# Substitutions in a minibinder against a DUF2513 domain-containing protein

How does a small protein bind a surface that is both oily and charged? The site considered here, on a bacterial DUF2513 domain-containing protein, is mostly helical and mixes phenylalanine and methionine with glutamate and lysine. Burying nonpolar groups is generally favorable, but taking water away from a charge is costly unless a polar partner replaces it.

The target sequence: MKINQDYLKSLLNTFLESERPFAEIDDFQKMGLKIDDRFLFHMQILEDQKIIERFDKEQDIGLGYSIAGSGVFQWIGTPLRLTANGHEFTDALNKTEVWEFIKTEFKDASVGTLCRVGKEMLGAFAKKQIKKYLEE

The starting minibinder: GRRRKRYRVTFLIPPGFKPYVIVEAEDPDDGLDPDVLRRPGVRRLAPGVYIMPLRVFEEVKDRLDYTEVR

Folding the sequences together gives this model.
Amino acid sequence: MKINQDYLKSLLNTFLESERPFAEIDDFQKMGLKIDDRFLFHMQILEDQKIIERFDKEQDIGLGYSIAGSGVFQWIGTPLRLTANGHEFTDALNKTEVWEFIKTEFKDASVGTLCRVGKEMLGAFAKKQIKKYLEE
Amino acid sequence: GRRRKRYRVTFLIPPGFKPYVIVEAEDPDDGLDPDVLRRPGVRRLAPGVYIMPLRVFEEVKDRLDYTEVR
């Protein structure tokens, strides 16, 4: 299964739409996202990249799913959050200029590559230069 | 006196993808020269913030007073 960039953006924005410091399965469903193999695939990659994590810092059931011996999985509502890295990535994807550039020039890029590129582009919008070691 | 335009540049060279350079003016009111802006692939992302293909940057870098970031 390949990364879908539009899906990824919608998935990440669900975290921003939550008024709580976390999101649960119901929050994704309210946004119109099915809890299916596409959801599982993107959520696992986001966790692997440290873009999302458990809000409660527990690791007993990971993101809150289990796989039965038949291969059927079941979601349990664990609280999930964007990491600081995840917030920066999501903010970058919500900048139109960044988003349009990524869709054109970084089609089929990994989530890790998209995150790096998006954050570098977002960081360039700041007026101040962060160069402690080069400042005179 | 008239201030010299200064830039910071960030290289985006992810493996397997066309390399780019982000060029950010230290003063957001400073823009790139129009002949640089007209080069293929040069885009303005925000006031004073540009992105261009690496090959374009290499052609124009001697005309820019810049420091490399990251």

All structures and binding effects described here are computed predictions, not experimental findings. The binder has 70 residues, so any higher residue number belongs to the target. Each mutant is compared with its parent, the best design so far. The first parent, the starting design, cannot be placed reliably on the target.

## Leu45→Gln/Arg70→Trp

For binding the target, Leu45→Gln/Arg70→Trp is predicted to be detrimental. It makes a position on the binder's third strand polar and the last residue aromatic. Neither design docks convincingly, so contacts offer no explanation, and the parent stays.

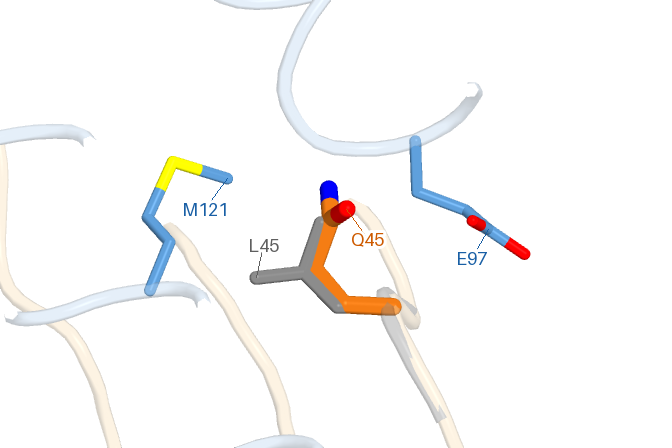
Leu45→Gln near target Glu97 and Met121, with the parent laid onto the mutant's pose, the old side chain gray, the new one orange and target residues blue. These views use one predicted model apiece and draw its polar contacts as dashes; the discussion ignores those that don't recur across predictions.

## Tyr20→Val/Glu26→Trp

Built from the same parent, Tyr20→Val/Glu26→Trp is the weaker predicted binder. The second strand loses a ring, and a loop trades a charge for bulk. Again there is no dependable pose to interpret, and both substitutions are dropped.

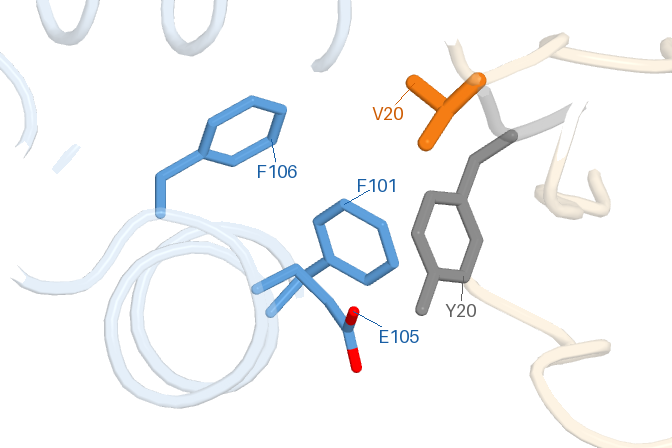
Tyr20→Val beside target Phe101, Glu105 and Phe106.

## Glu24→Leu/Val49→Leu

With Glu24→Leu/Val49→Leu, computed affinity improves greatly, and a defined pose appears. Leu24, on the second strand, lies against target Lys127 and Lys128, while Leu49, on the fourth, meets Ala124 and Phe125. Lysine carries its charge on a hydrocarbon stem, so both leucines plausibly find nonpolar surface to cover. Their contributions cannot be separated here, and the pair is carried forward in the new parent.

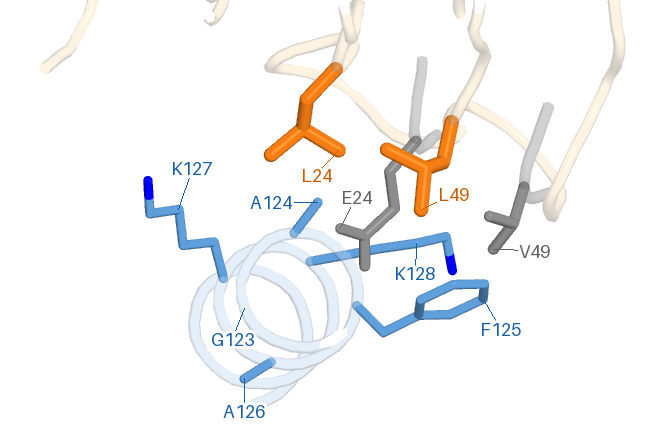
Glu24→Leu/Val49→Leu against target Ala124, Phe125, Lys127 and Lys128.

## Pro47→Trp/Ile51→Tyr

Placed in this parent, Pro47→Trp/Ile51→Tyr shifts predicted binding very unfavorably. Loop residue Pro47 only grazes target Lys128, whereas Ile51, on the fourth strand, rests on Phe101 and Met121. The mutant loses its defined pose and is discarded. Larger rings may crowd the interface, or the loop may need proline's stiffness.

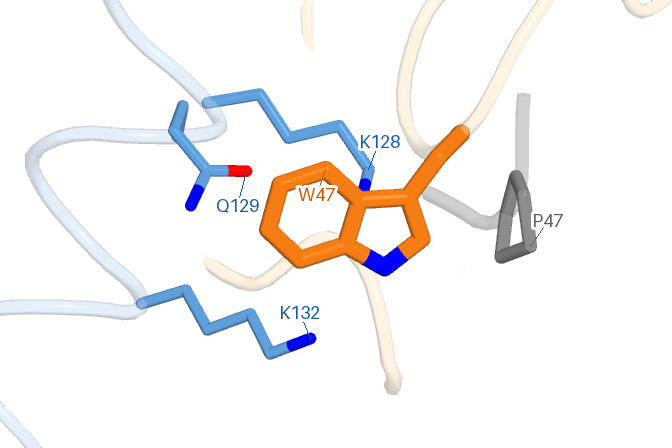
Pro47→Trp near target Lys128, Gln129 and Lys132, with the mutant laid onto the parent's pose.

## Tyr20→Phe/Leu49→His

The Tyr20→Phe/Leu49→His form is expected to grip the target far less tightly. In the parent, Tyr20 lies against target Phe101 and Glu105 and hydrogen-bonds to the latter. Phenylalanine lacks tyrosine's hydroxyl, and histidine brings polarity to the place where Leu49 covers Ala124 and Phe125. Either could explain why the mutant has no reliable placement. The parent stays.

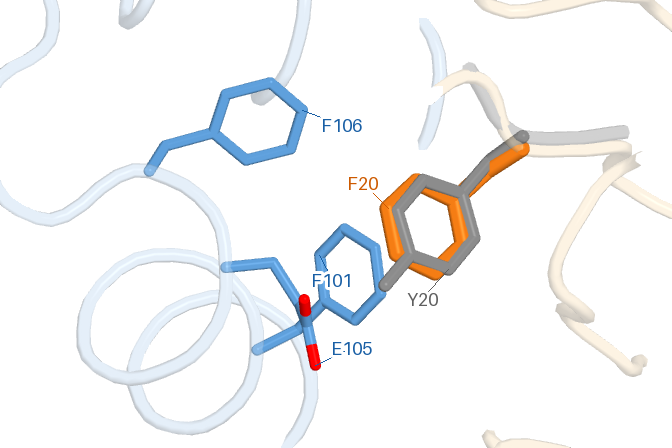
Tyr20→Phe beside target Phe101, Glu105 and Phe106.

## Tyr20→Lys/Ile51→Met

As far as modelled binding goes, Tyr20→Lys/Ile51→Met is strongly detrimental. Lysine could in principle pair with target Glu105, but no convincing complex emerges. Both substitutions put more flexible chains where the parent contacts target Phe101, which may cost a well-shaped fit. Neither is kept.

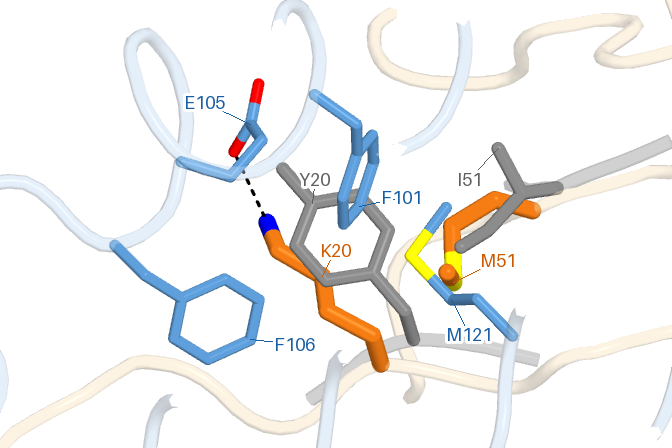
Tyr20→Lys/Ile51→Met with target Phe101, Glu105, Phe106 and Met121.

## Pro14→Leu/Ile22→Phe

Pro14→Leu/Ile22→Phe gives a stronger predicted binder than its parent. Loop residue Leu14 keeps proline's contact with target Phe106 and also reaches Arg116. On the second strand, Phe22 keeps Glu120 and Met121 and adds Ala124. Binder Thr10 gains a hydrogen bond to Lys127, although Leu12, Phe17 and Ile51 give up some packing. The larger side chains may cover the site better, and both pass into the new parent.

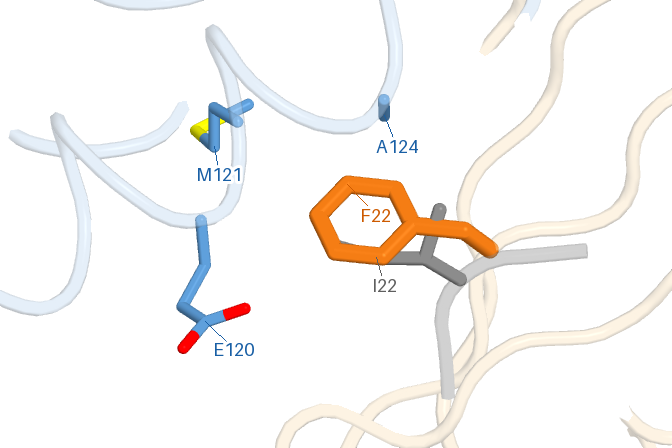
Ile22→Phe against target Glu120, Met121 and Ala124.

## Asp27→Ser/Leu49→Glu

With Asp27→Ser/Leu49→Glu, computed affinity worsens. Loop position 27 loses only a glancing contact with target Lys131. Glu49 still meets Phe125 but no longer Ala124, and the binder's Thr10 hydrogen bond disappears amid other shifts. A carboxylate on a nonpolar patch is the likelier liability. The parent stays.

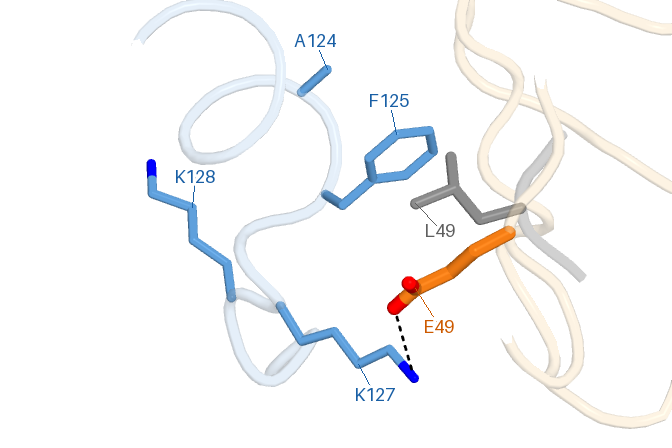
Leu49→Glu near target Ala124, Phe125, Lys127 and Lys128.

## Phe22→Leu/Arg43→Gln

Introducing Phe22→Leu/Arg43→Gln shifts predicted binding sharply for the worse. Of the ring's target partners, Leu22 retains only Met121. On the third strand, Arg43 lies on Phe101, hydrogen-bonds to Thr104 and forms a salt bridge with Glu105, whereas Gln43 merely brushes Phe101. Thinner contact in both places probably contributes, and the mutant is set aside.

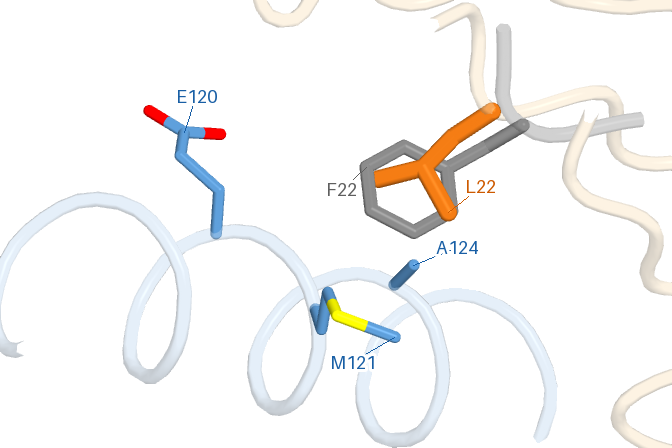
Phe22→Leu beside target Glu120, Met121 and Ala124.

## Glu26→Asp/Leu45→Phe

The Glu26→Asp/Leu45→Phe form is modelled as holding the target much less tightly. Asp26 still touches target Lys131 but loses a backbone hydrogen bond to it. Phe45 keeps leucine's contacts with Met121 and Phe125 and adds Glu97 and Phe101. More contact need not mean a better fit: the ring may be too bulky, though the contacts do not establish this. Both substitutions are dropped.

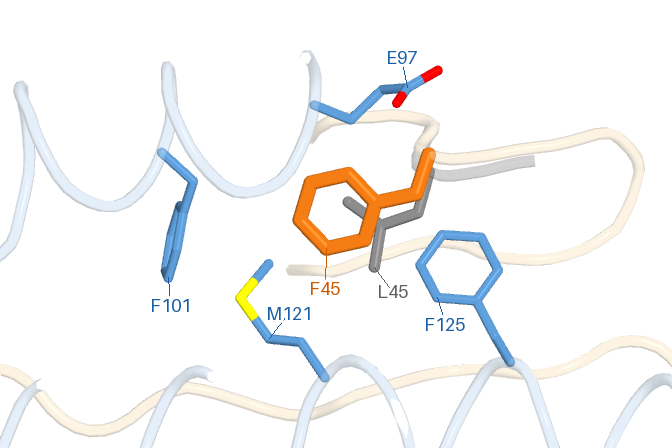
Leu45→Phe among target Glu97, Phe101, Met121 and Phe125.

## Phe22→Ile/Leu24→Glu

For predicted binding, Phe22→Ile/Leu24→Glu is highly detrimental. Both positions revert to their starting residues. Ile22 loses target Ala124, Glu24 keeps only Lys128, and the hydrogen bonds from binder Thr10 and Arg70 to Lys127 vanish. Glutamate might seem a natural partner for lysines, yet it forms no salt bridge, suggesting that position 24 does better covering their stems. The parent stays.

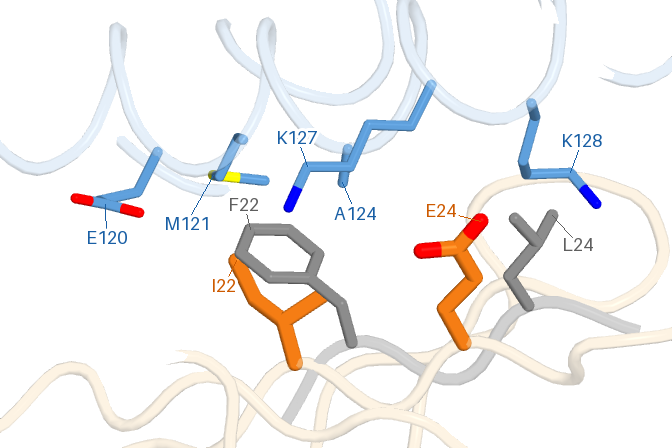
Phe22→Ile/Leu24→Glu with target Glu120, Met121, Ala124, Lys127 and Lys128.

## Phe22→Ile/Arg44→Gln

Built from the same parent, Phe22→Ile/Arg44→Gln is predicted to be neither appreciably stronger nor weaker. Position 44, on the third strand, makes no lasting target contact in either form. Ile22 again loses Ala124 and Thr10 its hydrogen bond, while binder Leu12, Arg43 and Ile51 gain packing. Because isoleucine is tolerated here, Leu24→Glu is the likely cause of the previous loss. The parent is retained.

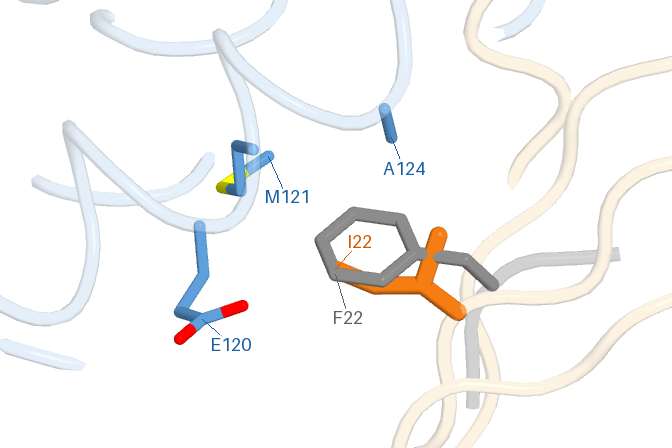
Phe22→Ile against target Glu120, Met121 and Ala124.

## Arg43→Thr/Arg44→Tyr

With Arg43→Thr/Arg44→Tyr, computed affinity falls steeply. Neither new side chain engages the target steadily, so Arg43's contacts with Phe101, Thr104 and Glu105 go unreplaced. Threonine is probably too short to reach this patch. Neither substitution is kept.

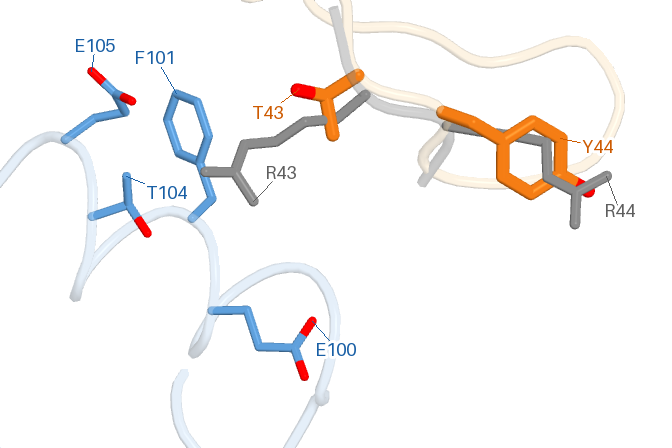
Arg43→Thr/Arg44→Tyr near target Glu100, Phe101, Thr104 and Glu105.

## Leu12→Ile/Arg43→Tyr

Placed in the parent, Leu12→Ile/Arg43→Tyr shifts modelled binding very unfavorably. On the first strand, Ile12 touches target Glu120 as leucine does. Tyr43 covers Phe101, Thr104 and Glu105, with a hydrogen bond replacing the salt bridge. Binder Thr10 and Leu24 lose their contacts with Lys127, but the substituted positions show no clear reason for so large a drop. The parent stays.

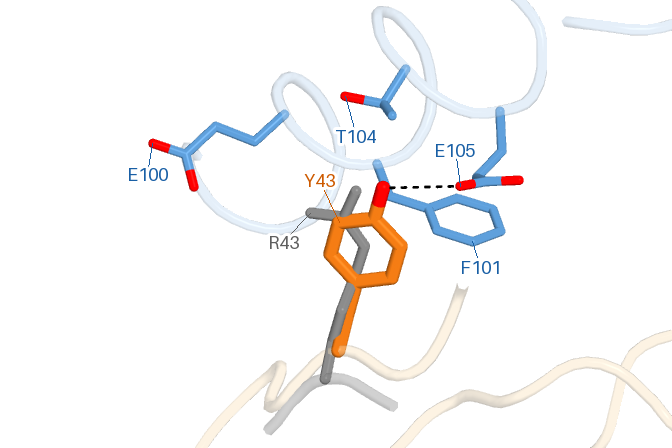
Arg43→Tyr beside target Glu100, Phe101, Thr104 and Glu105.

## Phe17→His/Gly31→Ala

The Phe17→His/Gly31→Ala form is expected to grip the target about as tightly as the parent. Both positions lie in loops. His17 meets target Phe106, Ala109 and Thr113 just as phenylalanine does, suggesting that either flat ring serves, and position 31 has no stable contact before or after. The pair is not carried forward.

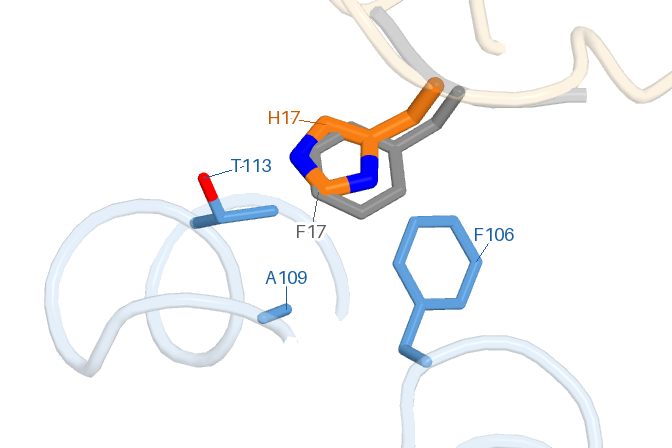
Phe17→His against target Phe106, Ala109 and Thr113.

## Glu26→Asp/Pro28→Gln

As far as predicted binding goes, Glu26→Asp/Pro28→Gln is roughly neutral. Asp26 again loses the backbone hydrogen bond to target Lys131, and it sits near the like charge of Glu135. Loop position 28 trades a faint contact with Glu135 for one with Lys128. Tolerance of aspartate here points to Leu45→Phe as the probable liability in the earlier pairing. The parent is unchanged.

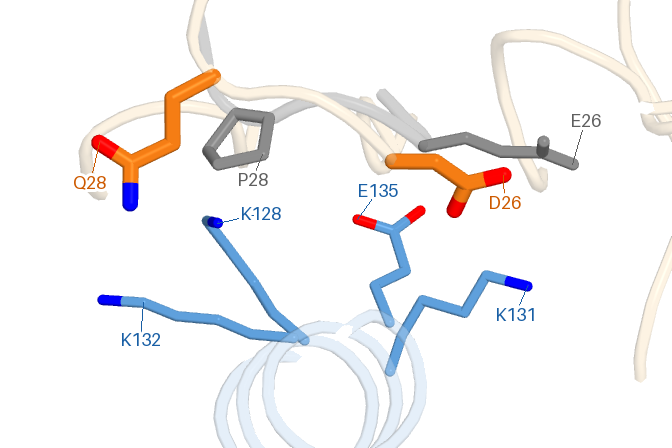
Glu26→Asp/Pro28→Gln near target Lys128, Lys131, Lys132 and Glu135.

## Arg8→Glu/Arg43→Phe

Compared with its parent, Arg8→Glu/Arg43→Phe is the stronger predicted binder. On the first strand, Arg8 has no steady partner, whereas Glu8 forms a salt bridge with target Lys131. Phe43 gives up arginine's polar bonds but covers Phe101, Thr104 and Glu105, and binder Lys18 takes over the salt bridge to Glu105. These gains apparently outweigh the contacts lost between Leu24 and Lys127 and between Glu26 and Lys131. Both substitutions are kept, and neither can be credited alone.

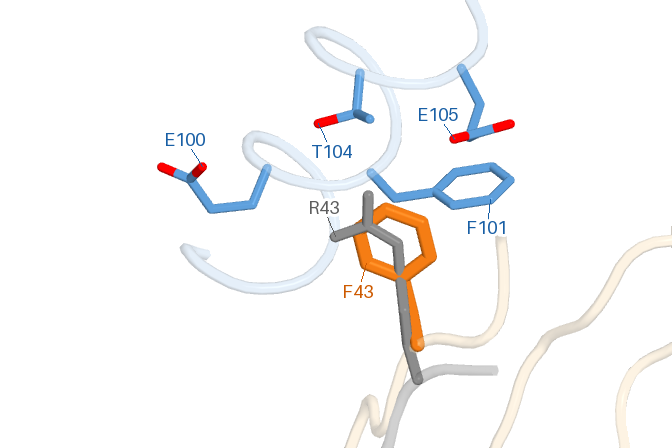
Arg43→Phe against target Glu100, Phe101, Thr104 and Glu105.

## What the target asks of a binder

The best design overall: GRRRKRYEVTFLILPGFKPYVFVLAEDPDDGLDPDVLRRPGVFRLAPGLYIMPLRVFEEVKDRLDYTEVR

It carries Arg8→Glu/Pro14→Leu/Ile22→Phe/Glu24→Leu/Arg43→Phe/Val49→Leu, has a confidently modelled interface, and is predicted to bind far better than the start.

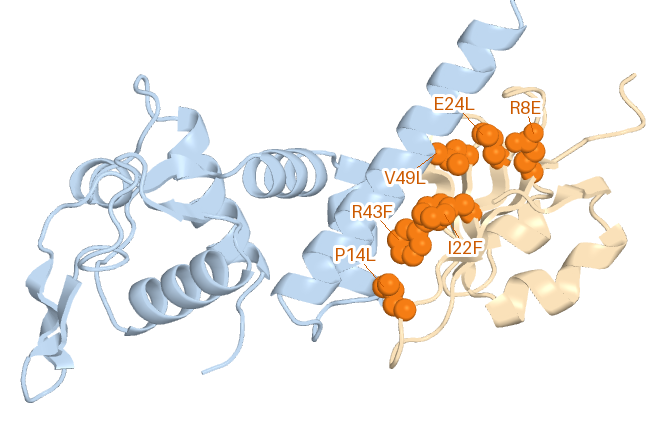
The final complex, with the target pale blue, the binder pale orange and side chains that differ from the start as orange spheres.

The predictions favor a largely nonpolar face of strands laid against the target's helices. Since substitutions come in pairs, preferences at single positions remain inferences. The best supported are leucine at binder position 24, against target Lys128, and leucine at 49, over Ala124, Phe125 and Lys128. Aliphatic Leu45 and Ile51 extend this face across Met121 and Phe101. Position 22 accepts phenylalanine or isoleucine, while Leu14 and a ring at 17 cover target Phe106.

Position 43 appears to need enough reach to cover target Phe101, as arginine and phenylalanine have, although the tyrosine mutant shows that reach is no guarantee. Around this core, the favored design gives target charges polar partners: Tyr20 and Lys18 for Glu105, and Glu8 for Lys131.

The predictions argue against glutamate at 24, polar or charged residues at 49, and threonine or glutamine at 43. They also disfavor the mutants that replace Tyr20 or put aromatic bulk at 45 or 51. An opposite charge nearby or an extra contact seems to help only when the side chain also fits.